The target is a heavy-metal-associated domain-containing protein from Chitinophaga.

Target sequence: MKNQIFNVPTMKSAHCQATVTKAIEAVEGAGIQHIGPGTVTVTLASDDLQETVFTAIEKAGYRVHLNEQ

Starting nanobody, numbered sequentially along its chain: QVQLVESGGRLVQTGGSLRLSCAASGDTFSLKKMGWFRQAPGKEREFVAAILLRSGMTYYADSVAGRFTISRDNAKNTVALQMNSLKPEDTAIYYCAASLDKYFKAPYNYWGQGTQVTVSS

Modelled complex:
């Protein structure tokens, strides 16, 4: 189980954050640790869920990327 | 065996934009990840951006996030780096790289010869 930060630059308003929250919560094995303007930290049950969460956020209409840690 | 060829590097002014392209050829079916690295004179090669070829998931160095965009074209044998808001600090040789492993920290197996980007003030 690990935490992954997703950068979602256009997710600024509470409405945007709620939409992204719904998209992530639909992914089994993913949970939100923290969400705020431009970023969301997601707890992932496995590494391959990174790509699933990425795709869910994009399908919700938001650009998303990861940074090197 | 995979071969990578970069193109598009040139001289541009500060604040300008430039698009680099990398064409992959050979046994490209096994590639999982492609990326861009850069090396400025007197500095070590540094990571710029990467894309996972199946999902399209992207990674950026903090120094370029928001200014650079990596993308894969529809043919899936070419990746591009759109560079906006260029600064003199972006001056470097830019290398395309490809990996057989999607793990972010896995080494890259194939490298291009590089394309020079120069940003004048």
């Amino acid at each position: 189980m690990k935490n992954q930060i997703f950068n979602v630059p256009t997710m600024k308003s509470a409405h945007c954050q709620a939409t992204v929250t719904k998209a992530i919560e639909a992914v089994e094995g993913a949970g939100i640790q923290h969400i705020g303007p431009g970023t969301v930290t997601v707890t992932l049950a496995s590494d391959d869920l990174q790509e699933t969460v990425f795709t869910a956020i994009e399908k919700a209409g938001y650009r998303v990327h990861l940074n090197e840690q | 065996q995979v071969q990578l060829v970069e193109s598009g590097g040139r001289l541009v002014q500060t604040g300008g934009s430039l698009r680099l392209s990398c064409a992959a050829s050979g046994d490209t079916f096994s590639l999982k990840k492609m990326g861009w690295f850069r090396q400025a004179p007197g500095k070590e090669r540094e990571f710029v951006a990467a894309i996972l070829l199946r999902s399209g998931m992207t990674y950026y160095a903090d120094s370029v996030a928001g200014r650079f965009t990596i993308s894969r074209d529809n043919a899936k044998n070419t990746v591009a780096l759109q560079m906006n808001s260029l600064k003199p600090e972006d001056t470097a040789i830019y290398y395309c790289a490809a990996s057989l492993d999607k793990y972010f920290k896995a080494p890259y197996n194939y490298w291009g010869q590089g394309t020079q980007v120069t940003v004048s003030s």

All structures and binding effects described here are computed, not measured.

What does Y59F do to the starting binder, whose CDR2 residue Y59 rests against target L66?

Predicted binding is stronger. F59 keeps the contact with L66, which suggests that the ring is the useful part and the hydroxyl is dispensable. This variant becomes the template, the best design so far, on which the next trial is built and against which it is judged.

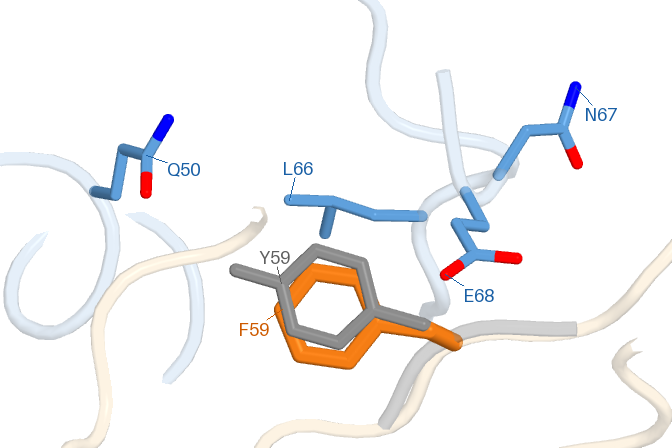
Binder edit Y59F, with the old side chain in gray, the new one in orange, and target Q50, L66, N67 and E68 in blue. In every panel, a dashed line is a polar contact in that particular model; a bond that most other predictions lack is treated as absent in the text.

Binder T58 shares a backbone-to-backbone hydrogen bond with target L66. How does T58V fare?

The modelled interface improves, and V58 joins the template. It keeps the hydrogen bond and also leans on target H65. Valine has threonine's branched shape with a methyl in place of the hydroxyl, which probably suits packing against the histidine.

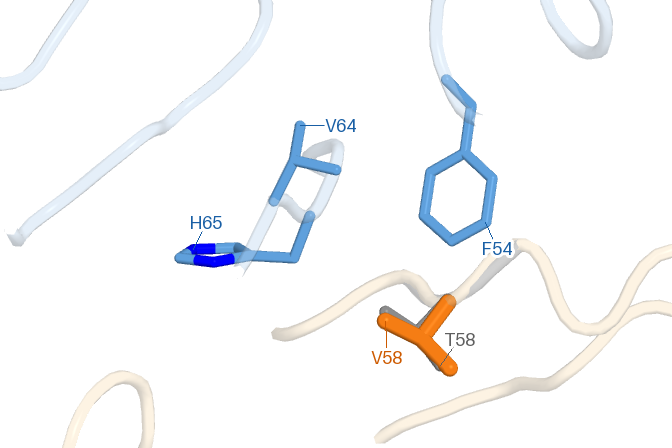
T58V beside target F54, V64 and H65.

Binder S55 touches and hydrogen-bonds to target E51, while V58 meets target H65 and the L66 backbone. What follows from making S55R and V58L together?

Predicted binding is far weaker, and neither edit is kept. The binder has no reliable placement on the target. Both side chains grow, so crowding is plausible, but this trial cannot say which edit is responsible.

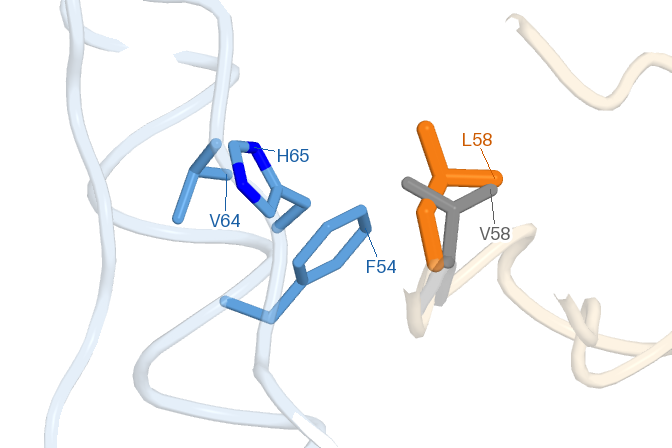
V58L with target F54, V64 and H65.

What if V58H alone replaces the valine that lies against target H65 and pairs with the L66 backbone?

The edit is computed to be highly unfavorable, so V58 stays. No dependable bound arrangement emerges. A larger, more polar ring may fit poorly where a compact, branched side chain supports the backbone pairing.

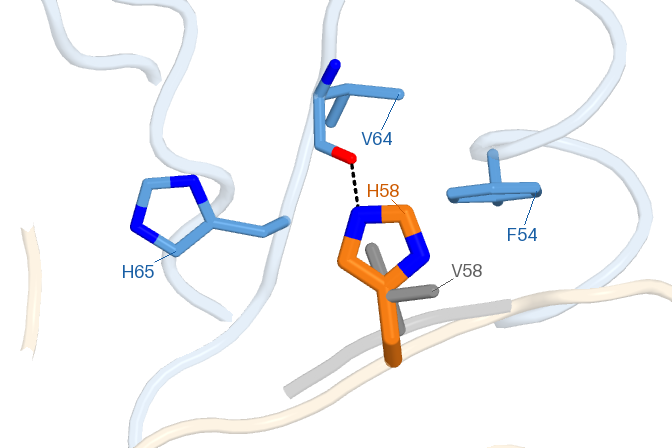
V58H near target F54, V64 and H65.

In CDR2, binder L52 lies against target E51. What is the effect of L52K?

The modelled interface deteriorates sharply, and the template keeps L52. Yet K52 forms a salt bridge with E51, and binder Y60 gains a backbone hydrogen bond with target E68. These contacts do not explain the loss, though stripping water from a charged group may cost more than the bridge returns.

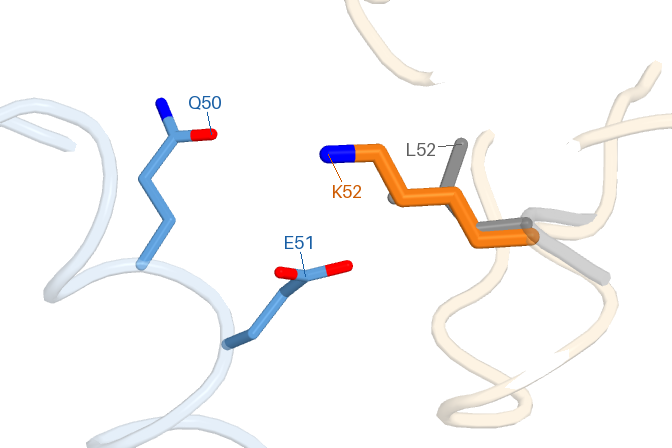
L52K alongside target Q50 and E51.

Binder F59 contacts target L66, and K102 in CDR3 forms a salt bridge with target E51. How do F59N and K102N perform together?

The predicted effect is strongly negative, and both edits are dropped. The complex cannot be modelled with confidence. Losing the aromatic ring, the positive charge or both could account for this.

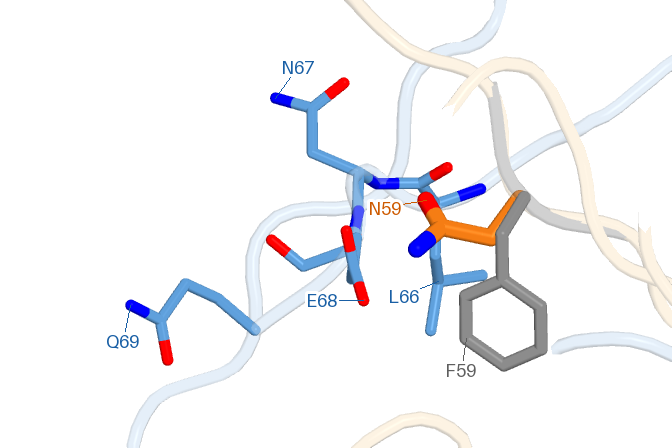
F59N, with the variant overlaid on the earlier design's pose, beside target L66, N67, E68 and Q69.

What happens when K102Y alone replaces the lysine that pairs with target E51?

Predicted binding is much weaker, so K102 remains. The variant finds no convincing position on the target. Tyrosine cannot form a salt bridge, which suggests that positive charge matters beside this acidic part of the target.

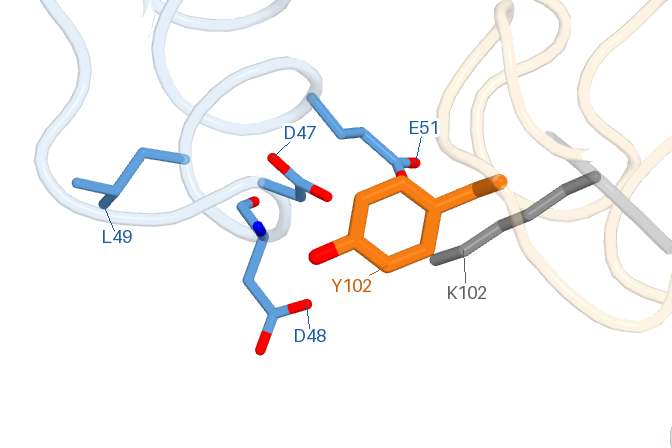
K102Y with target D47, D48, L49 and E51.

In CDR3, binder F104 sits against target Q69. What does F104G do?

The predicted effect is positive, and G104 enters the template. The glycine has no lasting contact with the target, but binder V58 now reaches target F54, binder F59 reaches target Q69, and binder Y103 hydrogen-bonds to target E51. Removing the bulky ring may let the loop and its neighbors settle closer.

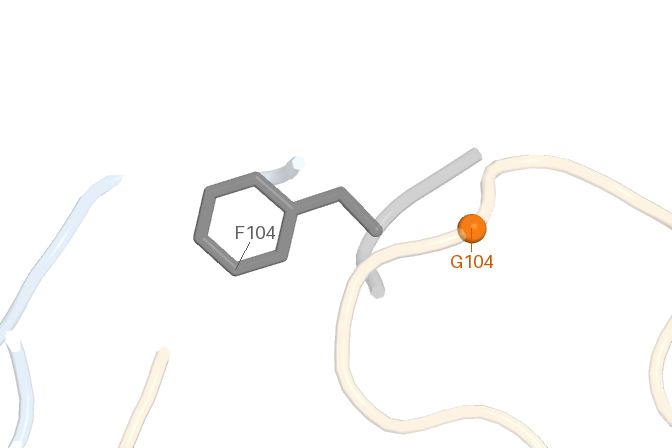
F104G, with the old binder overlaid on the new pose and no target residue near enough to draw.

How does L52N compare with the template, where L52 packs against target E51?

The edit is computed to be unfavorable and is set aside. N52 hydrogen-bonds to E51 in place of the packing. As with lysine, a polar interaction seems a poor trade for leucine's nonpolar surface.

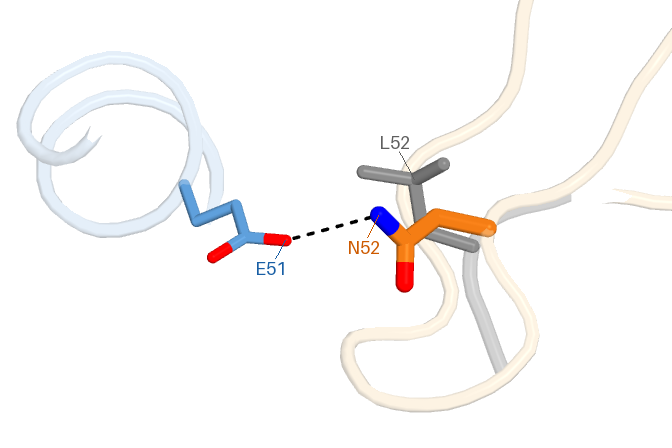
L52N next to target E51.

Binder K105 in CDR3 touches target Q69. What comes of K105R?

Predicted binding is essentially unchanged, and the template keeps K105. R105 touches Q69 as well, while binder V58 loses its contact with target F54. Either long, positively charged side chain appears to serve here.

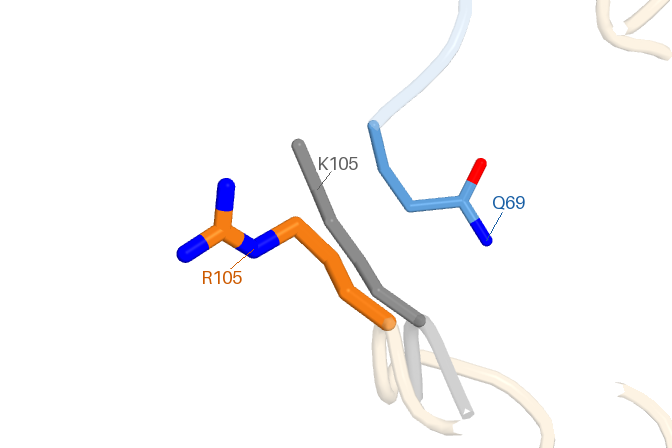
K105R beside target Q69.

In CDR3, binder Y103 lies against target D47 and Q50 and hydrogen-bonds to E51. How does Y103K fare?

The modelled interface deteriorates greatly, so Y103 stays. No trustworthy pose is found. Although lysine complements the nearby acids in charge, it probably cannot replace a broad ring that both packs and donates a hydrogen bond through its hydroxyl.

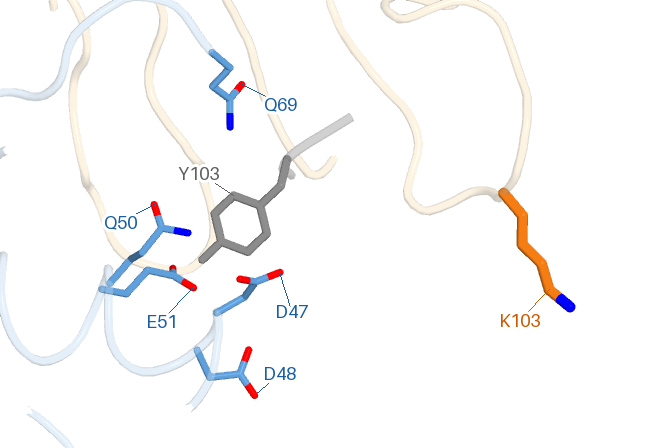
Y103K, with the variant overlaid on the earlier design's pose, among target D47, D48, Q50, E51 and Q69.

Binder V58 contacts target F54, H65 and the L66 backbone, while Y103 engages target D47, Q50 and E51. What results from combining V58T with Y103K?

The pair is computed to be very unfavorable, and the template is unchanged. The binder's placement is again uncertain. Y103K alone causes a large loss and may be explanation enough, leaving the share of V58T unclear.

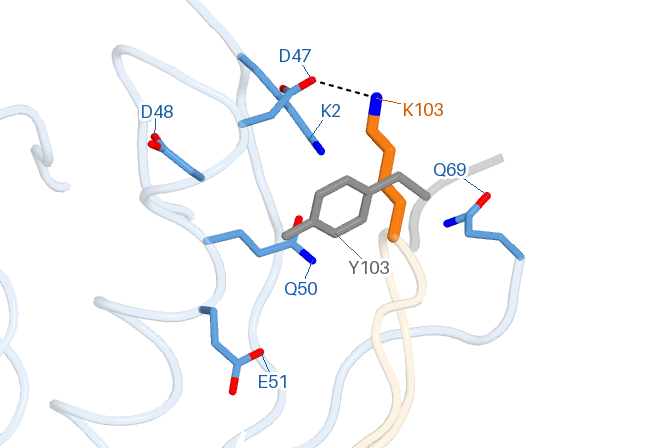
Y103K with target K2, D47, D48, Q50, E51 and Q69.

In CDR2, binder M57 nestles among target Q50, E51, F54 and L66. What does M57V change?

Predicted binding is weaker, and M57 is retained. V57 still meets E51, F54 and L66 but no longer reaches Q50. Methionine's longer, flexible chain likely fills this site more completely.

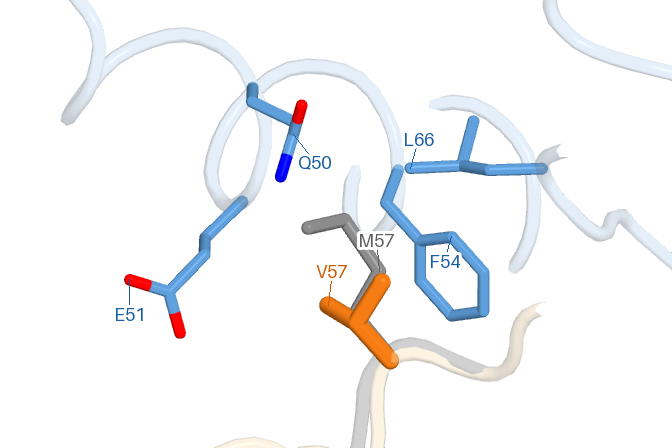
M57V among target Q50, E51, F54 and L66.

Binder G56 in CDR2 only grazes target F54, and D101 in CDR3 has no persistent target contact. What do G56R and D101T do together?

The modelled interface improves, and both edits pass into the template. R56 still just brushes F54, and T101 has no stable partner on the target. Elsewhere, binder D62 and the Y60 backbone gain hydrogen bonds to target N67, and binder K102 gains a salt bridge with target D48. A more positive binder may suit this acidic surface, but neither edit can be credited alone.

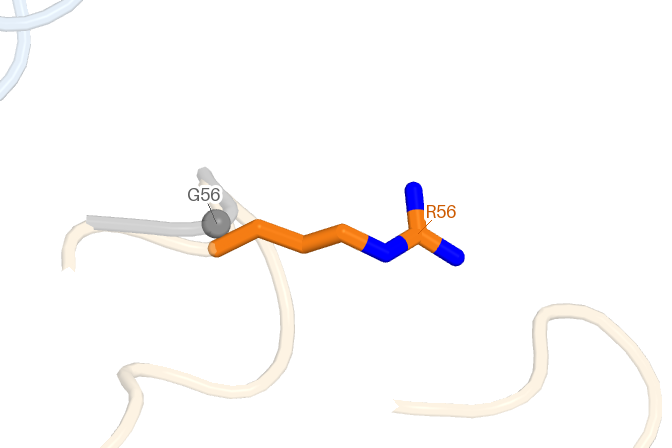
G56R, with no target residue close enough to be shown.

Binder Y103 now packs against target D47, Q50 and E51 and hydrogen-bonds to E51 and the D47 backbone. What does Y103K do in this template?

Its predicted effect is strongly negative, and it is discarded. The binder adopts a different pose, in which K103 only skims target E68. This suggests that the tyrosine helps hold the binder against the target's helix.

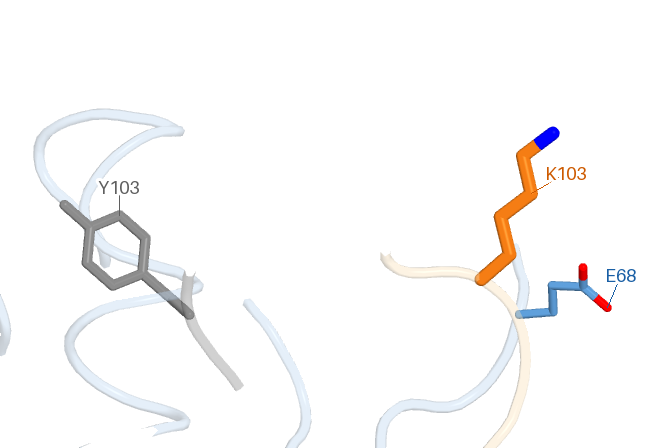
Y103K, with the old binder overlaid on the new pose, near target E68.

With binder L52 still resting on target E51, how does L52T turn out?

Predicted binding is weaker, so leucine stays. T52 hardly reaches E51, binder K102 loses its bridge to target D48, and binder Y103 loses its hydrogen bond to the target D47 backbone. Leucine's nonpolar bulk may help support these CDR3 contacts.

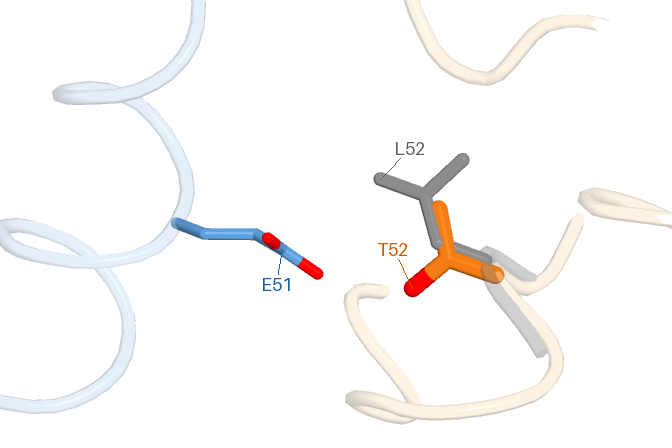
L52T beside target E51.

Binder S55 both contacts and hydrogen-bonds to target E51. What is the result of S55N?

The edit is computed to be unfavorable and is not carried forward. N55 makes the same kinds of contact with E51, so the contacts leave the loss unexplained. The smaller serine may simply fit more easily.

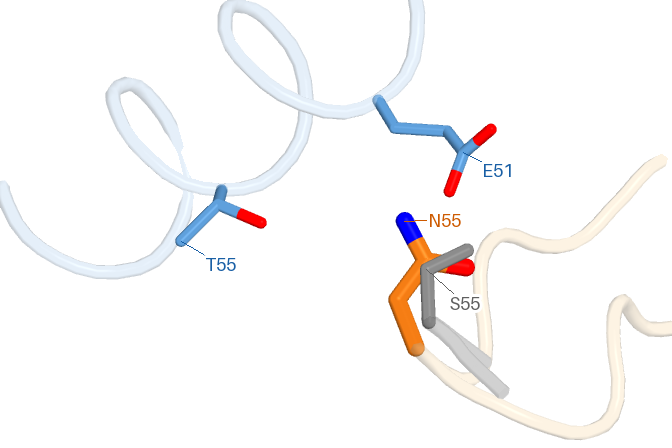
S55N with target E51 and T55.

What happens when Y103N replaces the tyrosine that spans target D47, Q50 and E51?

The modelled interface deteriorates, and the template keeps Y103. N103 makes no sustained contact with the target. Binder V58 also loses its packing with target F54, binder Y60 its hydrogen bond to target N67, and binder K102 its bridge to target D48. Asparagine is probably too short to stand in for the ring.

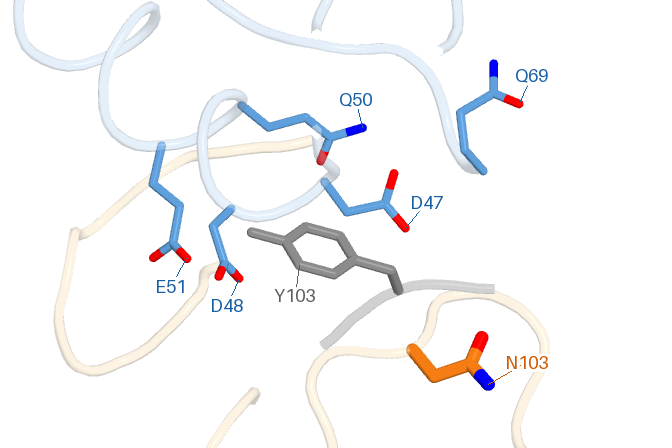
Y103N near target D47, D48, Q50, E51 and Q69.

Binder F59 lies along target L66, N67 and Q69. How does F59K fare?

Predicted binding is far weaker, so F59 remains. K59 touches L66 and forms a salt bridge with target E68. Binder Y60 gains a backbone hydrogen bond with E68 but loses the one to N67, and binder V58 loses contact with target F54. The new polar contacts apparently cannot make up for the ring's broad packing.

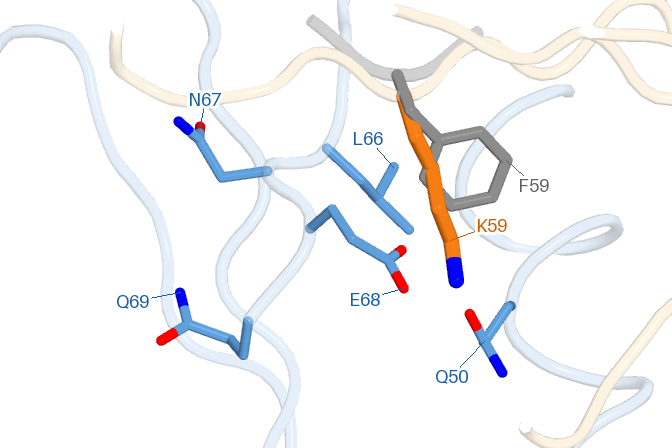
F59K alongside target Q50, L66, N67, E68 and Q69.

The best design overall carries G56R, T58V, Y59F, D101T and F104G. Its predicted binding is far stronger than that of the starting nanobody, and its interface is modelled with confidence.

Final sequence: QVQLVESGGRLVQTGGSLRLSCAASGDTFSLKKMGWFRQAPGKEREFVAAILLRSRMVFYADSVAGRFTISRDNAKNTVALQMNSLKPEDTAIYYCAASLTKYGKAPYNYWGQGTQVTVSS

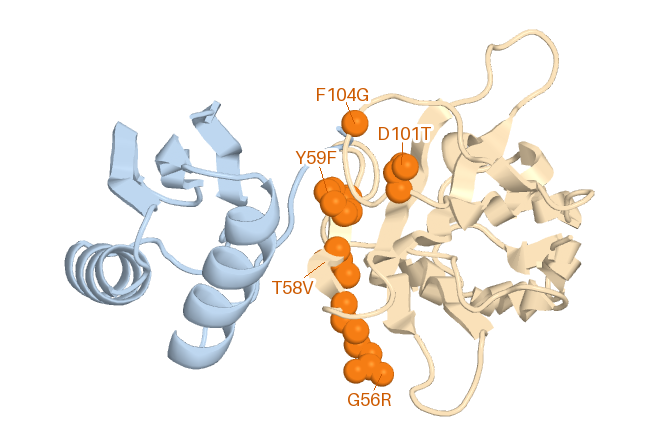
The whole final complex, with the target in pale blue, the binder in pale orange, and side chains that differ from the start as orange spheres.

The predictions favor a binder that engages both the target's acidic helical surface, from D47 to F54, and its loop from H65 to Q69. At the helix, they favor a positive K102 that bridges target D48 and E51, an aromatic Y103 that packs and hydrogen-bonds, and a nonpolar L52 and small S55 against target E51. The long binder M57 reaches both the helix and target L66.

Along the target loop, they favor a compact, nonpolar V58 and a plain aromatic F59, with the binder backbone at 58 and 60 hydrogen-bonded to target L66. Binder F47, D62 and K105 add contacts with target E68, N67 and Q69 respectively, and arginine serves about equally at 105. Glycine at binder position 104 and the pairing of R56 with T101 are also favored, apparently through contacts made by other residues.

The predictions disfavor replacing binder K102 or Y103, shortening M57, enlarging S55 or V58, and putting polar or charged side chains at 52 or 59. Although the target surface is acidic, lysine at binder position 52, 59 or 103 is computed to be highly unfavorable, even where it forms a new salt bridge.